Target, a LuxR C-terminal-related transcriptional regulator from Escherichia: MSNEQKTCYIRARIKEHDITAHAWISLSLTDAECDVLELLIKGYTVTQISRFRDRSPKTVSTQKYQIYKKLEIRNDTTFWLDFSLSPYVKIIFMHQNKSVNGVLPLHYK

Starting binder, a nanobody (VHH) of 115 residues: QLQLVESGGGLVQAGGSMRLSCAASRNIEDYFLGWHRQAPGKQRELVAKIVDDLARYADSVKGRFTISRDNTKNTVYLQMNSLKVEDTAVYYCAALSAETAEEYWGQGTQVTVSS

Co-folded model of the target and the binder:
Amino acid sequence: MSNEQKTCYIRARIKEHDITAHAWISLSLTDAECDVLELLIKGYTVTQISRFRDRSPKTVSTQKYQIYKKLEIRNDTTFWLDFSLSPYVKIIFMHQNKSVNGVLPLHYK
Amino acid sequence: QLQLVESGGGLVQAGGSMRLSCAASRNIEDYFLGWHRQAPGKQRELVAKIVDDLARYADSVKGRFTISRDNTKNTVYLQMNSLKVEDTAVYYCAALSAETAEEYWGQGTQVTVSS
Repeated sequence: MSNEQKTCYIRARIKEHDITAHAWISLSLTDAECDVLELLIKGYTVTQISRFRDRSPKTVSTQKYQIYKKLEIRNDTTFWLDFSLSPYVKIIFMHQNKSVNGVLPLHYK
Repeated sequence: QLQLVESGGGLVQAGGSMRLSCAASRNIEDYFLGWHRQAPGKQRELVAKIVDDLARYADSVKGRFTISRDNTKNTVYLQMNSLKVEDTAVYYCAALSAETAEEYWGQGTQVTVSS
């Protein structure tokens, strides 16, 4: 087991919009919390996450609300706004083909 | 309606390597994908699972096995290195629809590891 404080980096392709999200979390999340957050960003529900992680929906929901508390996210409805504005989160959205040519267009929403 | 067909199994000496493939009859991008195995007289157990690029492994295979997928070929792979006699089993490819929770299973491929 590493003694290093883990920072969480998430790369998630959002195929419906042809965009890749890159998120750096400056707080220490557990490995479980980091995985749950990655799946939330990818658009999976608590039920779907519980199936993939082989954990009860109650356990996943608890992990979700701990993540929300740590990142200052109010609720599911405000998730993306609060996540994007969180002082502990740096997030960049990139179009899929732009990085191939060395051009990195950035846009925020 | 999703069909899964495993291939690549066979006989291998302990310490050797083998790559299993699982061909799907259609696009697999929206599925939770996995490999399970069943040794004679034992219950089927999870070996590895993957969603998008997030992969997780059973403790008994961690560091030795790698799950991957190629969505353009509708194929899931299991690279097995440093094989042990205990890895002898029928290996099954599995897919779980993230949206509907429907499960699909292949018919399995035998992996036999000899000492």

The site is largely helical. The target presents a hydrophobic patch of L39, Y44 and F52, bordered by Q48, basic K42 and R51, and acidic D35 and E38. From the binder, F32 in CDR1 and V51 and L54 in CDR2 cover this patch. Around them, the binder's D52 and D53 pair with target K42 and its R56 with target D35, while CDR3 lies beside target Q48 and R51.

Numbering runs sequentially along each chain, without an antibody scheme. All structures and outcomes here are computed predictions, and no binding has been measured.

## Variant 1: D52E

With D52E in CDR2, the modelled interface improves over the start. Aspartate already touches target K42 and forms a salt bridge with it. Glutamate keeps these contacts and also rests against target Y44, hydrogen-bonding to it, although binder L54 loses touch with target D35. The extra methylene probably lets the carboxylate serve both partners. E52 is carried forward.

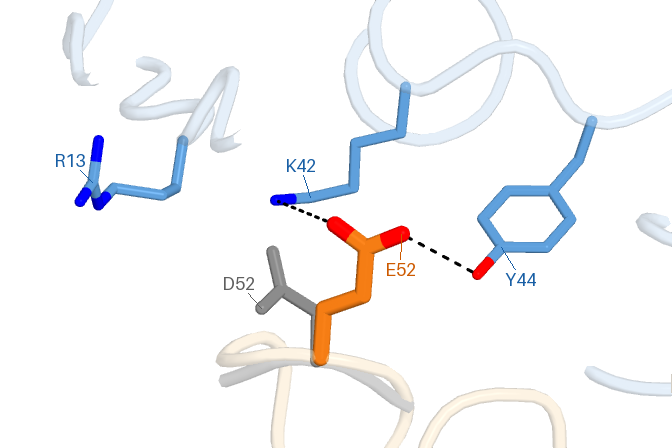
D52E beside target R13, K42 and Y44, with the old side chain gray, the new one orange and target residues blue. These views use one predicted model apiece and draw its polar contacts as dashes; only those that persist from model to model count as bonds in the text.

## Variant 2: D53I

The neighbouring substitution, D53I, gives a far poorer predicted binder than the best design so far. The aspartate forms salt bridges with target R11 and K42, despite lying near the like charge of E38. With isoleucine, the binder cannot be placed reliably, suggesting that these attractions outweigh the repulsion. D53 stays.

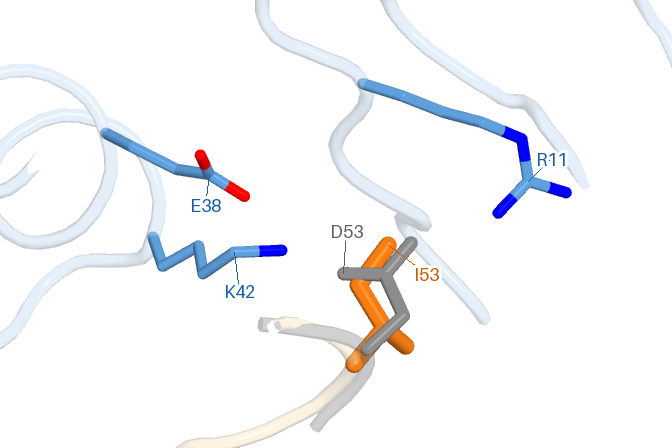
D53I overlaid on the earlier pose, with target R11, E38 and K42.

## Variant 3: V51W

V51W, in CDR2, comes out far behind in the prediction. Valine sits against the rings of target Y44 and F52, whereas the tryptophan variant has no dependable binding geometry. An indole may simply be too large for the space, and valine is retained.

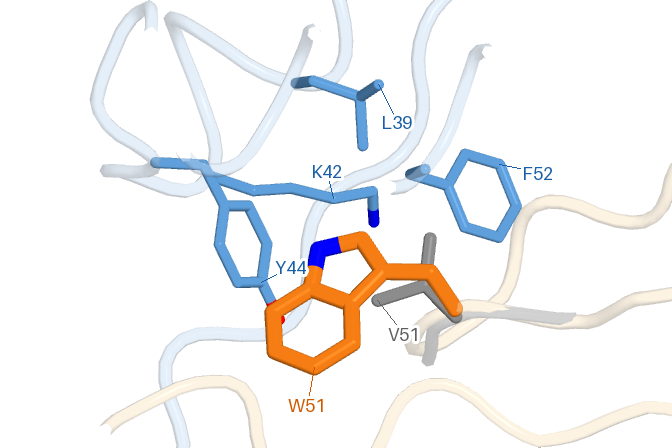
V51W overlaid on the earlier pose, with target L39, K42, Y44 and F52.

## Variant 4: R56K

After R56K in CDR2, predicted binding is essentially unchanged. Lysine preserves arginine's salt bridge to target D35 and lies against D35 and F52, while binder A98 gains a backbone hydrogen bond to target R51. Either cation appears adequate here. With no clear advantage to lysine, R56 stays.

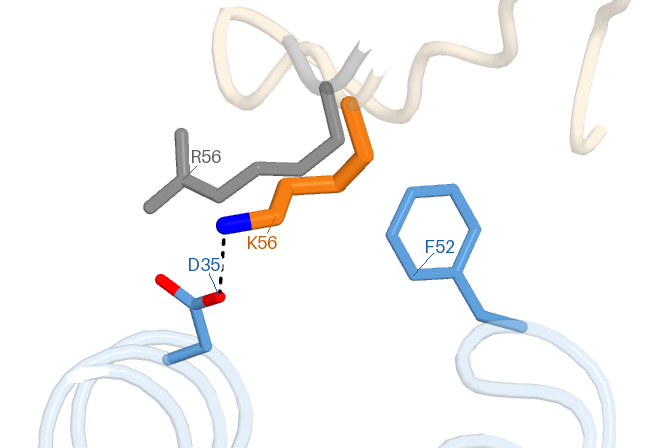
R56K beside target D35 and F52.

## Variant 5: E52G and L54Y

When E52G and L54Y are combined in CDR2, the modelled interface deteriorates sharply. Beforehand, E52 engages target K42 and Y44, and L54 touches target E38 and L39. Afterwards the binder's position is uncertain. Glycine removes the carboxylate and tyrosine adds bulk, so either could be responsible, and neither is kept.

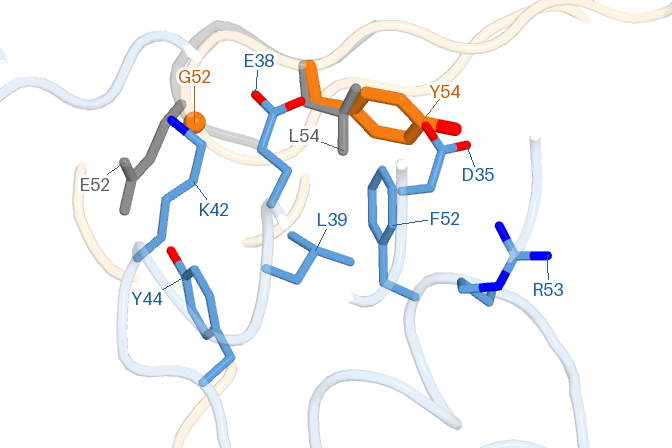
E52G and L54Y overlaid on the earlier pose, with target residues including E38, L39, K42 and Y44.

## Variant 6: F32L and E52F

Pairing F32L in CDR1 with E52F in CDR2 greatly reduces predicted binding. The binder's F32 ring normally lies against target Y44, Q48 and F52, and its E52 pairs with K42. The variant gives up both ring and charge, and no trustworthy complex emerges. The effects cannot be separated, and both substitutions are dropped.

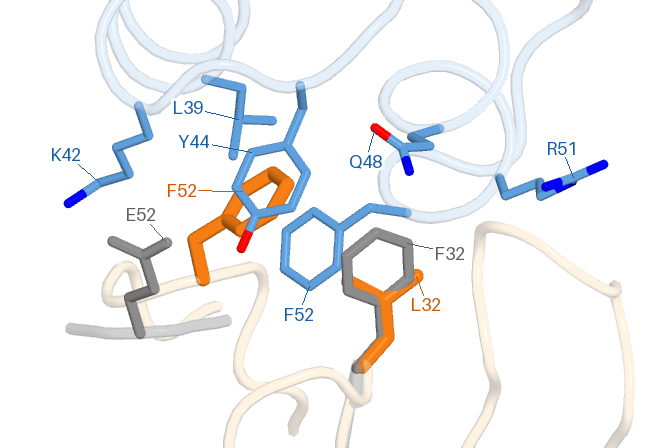
F32L and E52F overlaid on the earlier pose, with target residues including K42, Y44, Q48 and F52.

## Variant 7: L54V

With L54V alone, the modelled interaction gets much weaker. Leucine reaches target E38 and L39, but with valine the prediction fails to settle on an arrangement. Since both are hydrophobic, the likely difference is shape: valine is shorter and branches closer to the backbone. L54 remains.

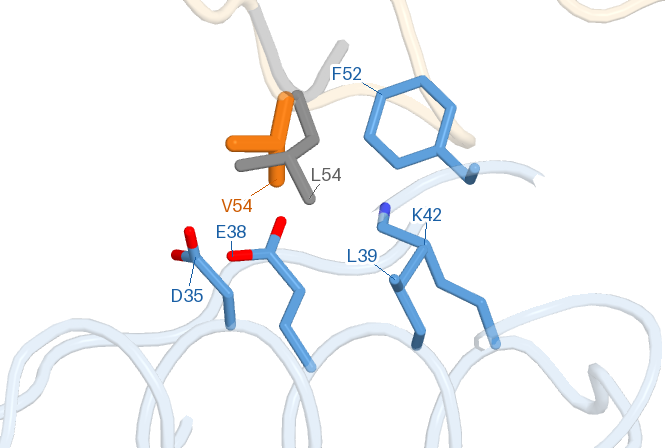
L54V overlaid on the earlier pose, with target D35, E38, L39, K42 and F52.

## Variant 8: V51M

V51M yields a much poorer predicted binder. Valine's fit against target Y44 and F52 gives way to a complex too uncertain to interpret. Flexible methionine thus fares as rigid tryptophan does, which suggests that this position needs a compact side chain. V51 is kept.

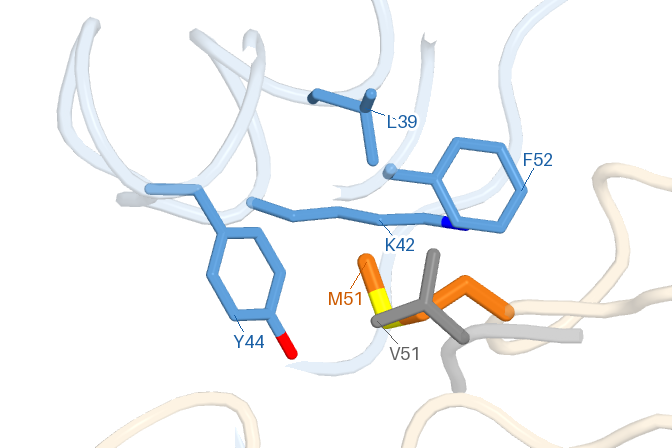
V51M among target L39, K42, Y44 and F52.

## Variant 9: E52Y

Under E52Y, predicted binding is severely reduced. Tyrosine can form hydrogen bonds but cannot reproduce glutamate's salt bridge to target K42, and the binder no longer docks convincingly. Lost charge, added bulk or both may explain this. Even beside target Y44, an aromatic ring need not be welcome, and E52 stays.

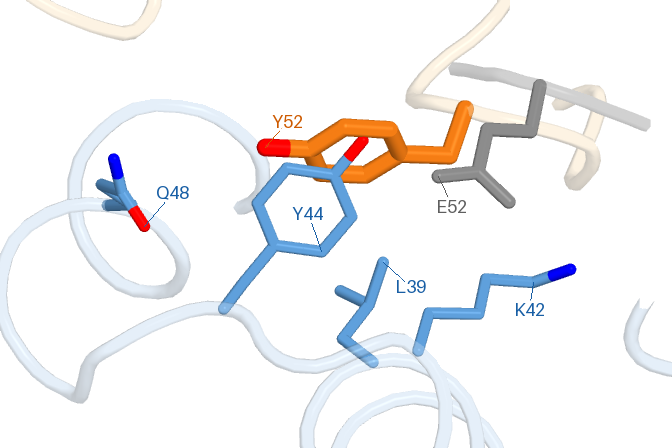
E52Y overlaid on the earlier pose, with target L39, K42, Y44 and Q48.

## Variant 10: E99Q and A101E

The CDR3 substitutions E99Q and A101E come out about level with the best design so far. Binder residue 99 only grazes the target in either form. At 101, glutamate keeps alanine's contact with target R51 and adds a salt bridge, while binder L96 and A98 settle against R51 and Q48, respectively. These extra contacts do not explain the lack of gain, though exposed ion pairs often barely repay the cost of shedding water. Neither substitution is adopted.

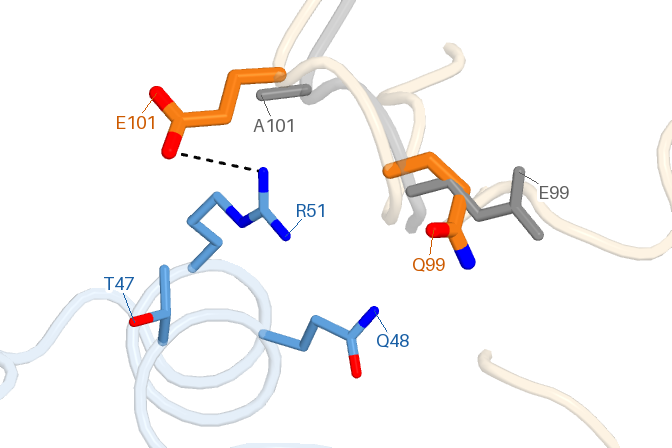
E99Q and A101E near target T47, Q48 and R51.

## Variant 11: E29D

Shortening an acid in CDR1 through E29D leaves the modelled interaction about as strong as before. Glutamate both leans on target K15 and forms a salt bridge with it, while aspartate keeps only the salt bridge. Side-chain length seems to matter little here, and E29 stays.

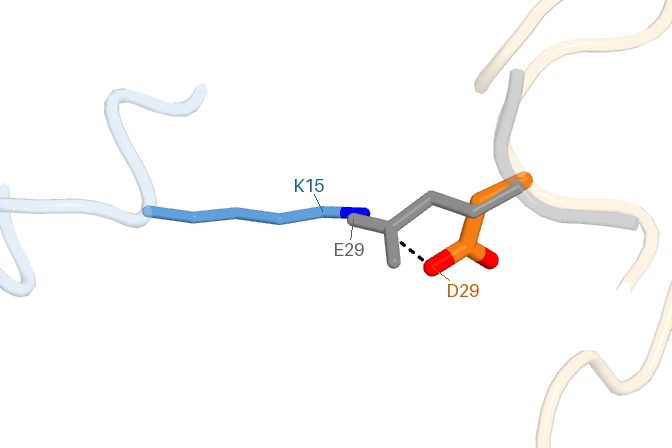
E29D beside target K15.

## Variant 12: K49T

K49T, in CDR2, makes the modelled interface deteriorate greatly. Lysine lies against target F52 and donates a hydrogen bond to its backbone. Threonine is probably too short to do either, although the resulting complex is too doubtful to show this directly. K49 is retained.

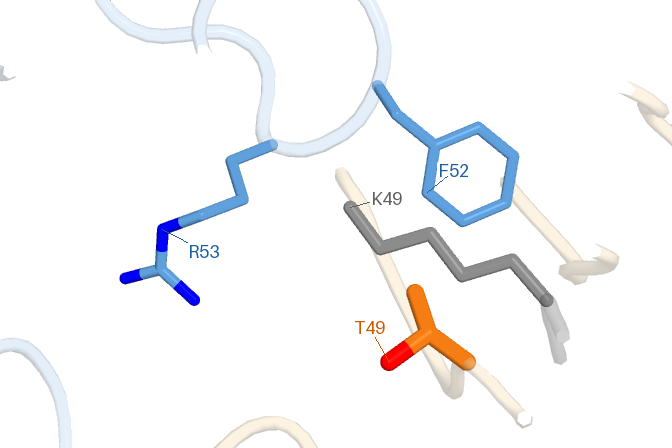
K49T near target F52 and R53.

## Variant 13: A98I and A101G

Together, A98I and A101G in CDR3 give a better predicted binder. A98 offers only a backbone hydrogen bond to target Q48, whereas I98 presses against Y44 and Q48 and bonds through its backbone to R51. G101 gives up most of alanine's contact with that arginine.

Elsewhere, binder L54 meets target F52, binder L96 meets R51, and the E99 backbone bonds to R51, while binder F32 leaves Y44. Isoleucine's larger nonpolar surface is a plausible cause of the gain, but glycine may also help the loop adjust, and neither is tested alone. Both are carried forward.

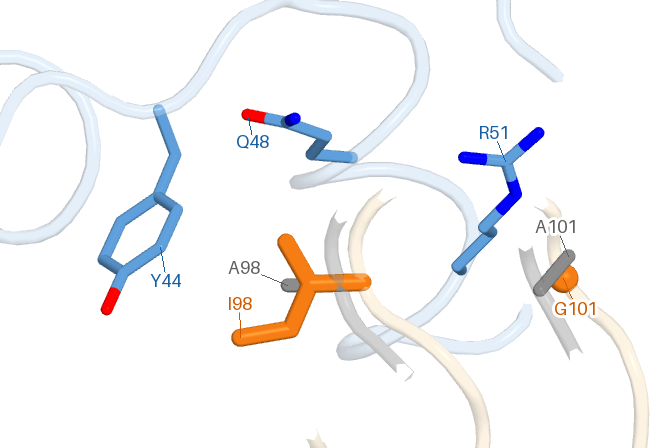
A98I and A101G with target Y44, Q48 and R51.

## Variant 14: E52Q

On this new background, E52Q comes out behind in the prediction. Glutamine has nearly the shape of glutamate, and it still touches target K42 and hydrogen-bonds to Y44. It loses the salt bridge and the close fit against Y44, which suggests that the charge itself contributes. E52 stays.

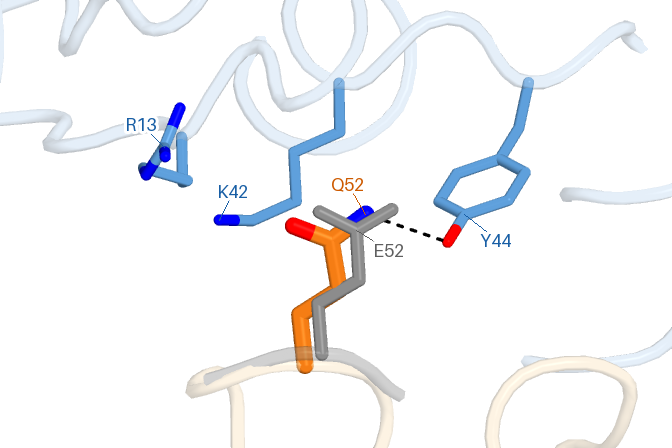
E52Q beside target R13, K42 and Y44.

## Variant 15: E52H and G101R

Predicted binding is greatly reduced when E52H accompanies G101R. Histidine cannot offer target K42 a negative charge, and arginine puts a cation where glycine just brushes target R51. Either could be unfavorable, but with no reliable placement of the binder the cause remains open. Both are discarded.

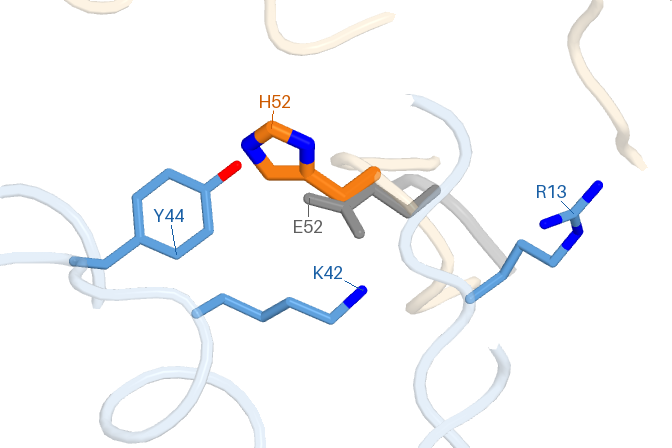
E52H near target R13, K42 and Y44.

## Variant 16: L96E

L96E in CDR3 makes the modelled interaction stronger. Leucine merely rests against target R51, while glutamate keeps that contact and adds a salt bridge, probably suiting both the hydrocarbon stem and the charged tip of the arginine.

Other contacts shift too and may share in the effect. Binder K49 gains a hydrogen bond to the target's R51 backbone and a salt bridge to D54, and binder R56 trades its salt bridge with D35 for a hydrogen bond to the F52 backbone. Target R51 loses its contact with binder F32 and its bond to the E99 backbone. E96 joins the best design so far.

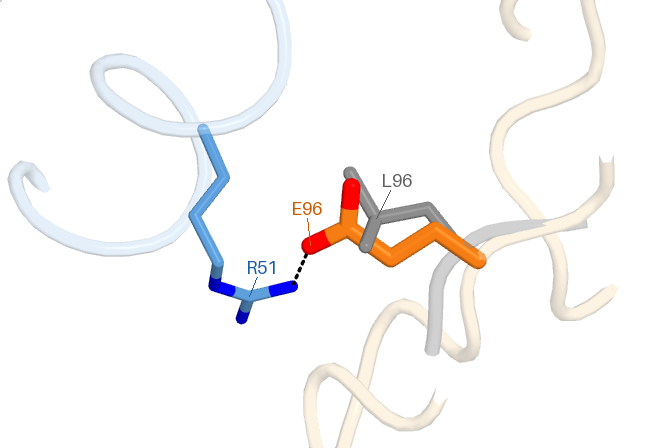
L96E beside target R51.

## Variant 17: S97D

Adding an adjacent acid with S97D leaves predicted binding much the same. Serine 97 bonds to target R51 through its backbone, whereas aspartate makes only glancing contact. Being near an arginine evidently does not guarantee a salt bridge. S97 is kept.

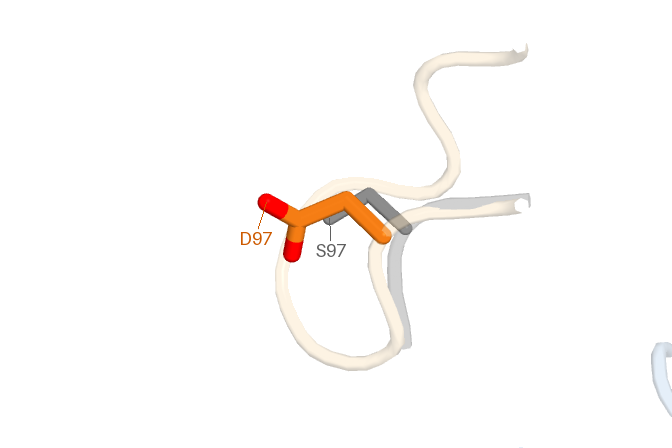
S97D, with no target residue close enough to be drawn.

## Variant 18: R56D

The charge reversal R56D falls far behind in the prediction. By now the binder's arginine lies along target F52 and R53, hydrogen-bonds to their backbones and pairs with D54, despite the nearby positive charges of R53 and R55. Aspartate holds no lasting contact, and binder K49 also loses its links to the R51 backbone and D54. Since lysine is tolerated in an earlier background, length and positive charge together seem to matter. R56 remains.

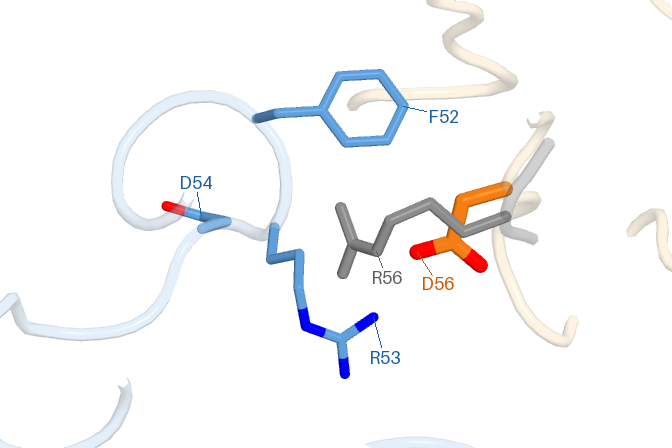
R56D near target F52, R53 and D54.

## Variant 19: E52R and L54V

With E52R and L54V together, the modelled interaction becomes far weaker. Arginine scarcely reaches glutamate's partners, target K42 and Y44, and may be repelled by the lysine. Valine keeps contact with target E38 and L39 and adds K42, but loses D35 and F52. Because L54V alone is already very damaging in variant 7, arginine's share is unclear. Neither is kept.

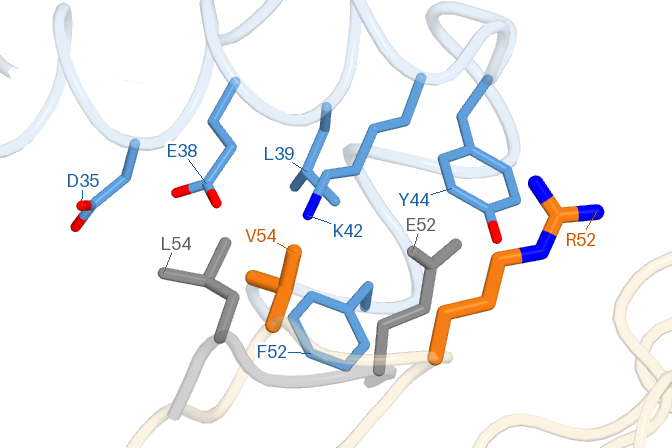
E52R and L54V among target D35, E38, L39, K42, Y44 and F52.

## The resulting design

The best design overall is variant 16, which carries D52E, L96E, A98I and A101G. It is a far better predicted binder than the start, and its interface is modelled with confidence.

Final sequence: QLQLVESGGGLVQAGGSMRLSCAASRNIEDYFLGWHRQAPGKQRELVAKIVEDLARYADSVKGRFTISRDNTKNTVYLQMNSLKVEDTAVYYCAAESIETGEEYWGQGTQVTVSS

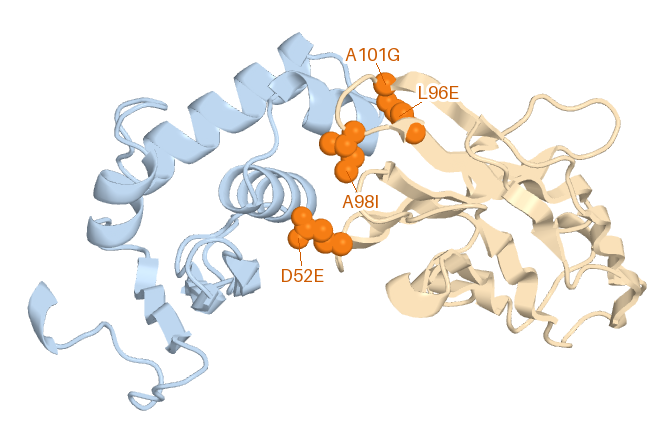
The whole final complex, with the target pale blue, the binder pale orange and side chains that differ from the start as orange spheres.

## What the target favors

The predictions favor closely sized hydrophobic side chains over the target's L39, Y44 and F52: a compact valine at binder position 51 and the longer leucine at 54. Binder F32 and I98 extend this cover toward target Q48, though neither is tested alone, and I98 is favored in company with G101.

Around that patch, the predictions favor complementary charges with enough reach. Glutamate at binder position 52 engages target K42 and Y44, aspartate at 53 pairs with R11 and K42, and glutamate at 96 pairs with R51. Long, basic side chains at 49 and 56 meet the target's backbone around F52 and the carboxylate of its D54.

The changes to avoid, according to the predictions, are enlarging binder residue 51, shortening 49 or 54, removing the acid at 52 or 53, and placing aspartate at 56. Shortening the acid at 29, adding one at 97 or moving one from 99 to 101 makes little predicted difference. CDR2 carries much of the modelled interface and accepts only conservative substitutions among those tried, while CDR3 leaves more room for change.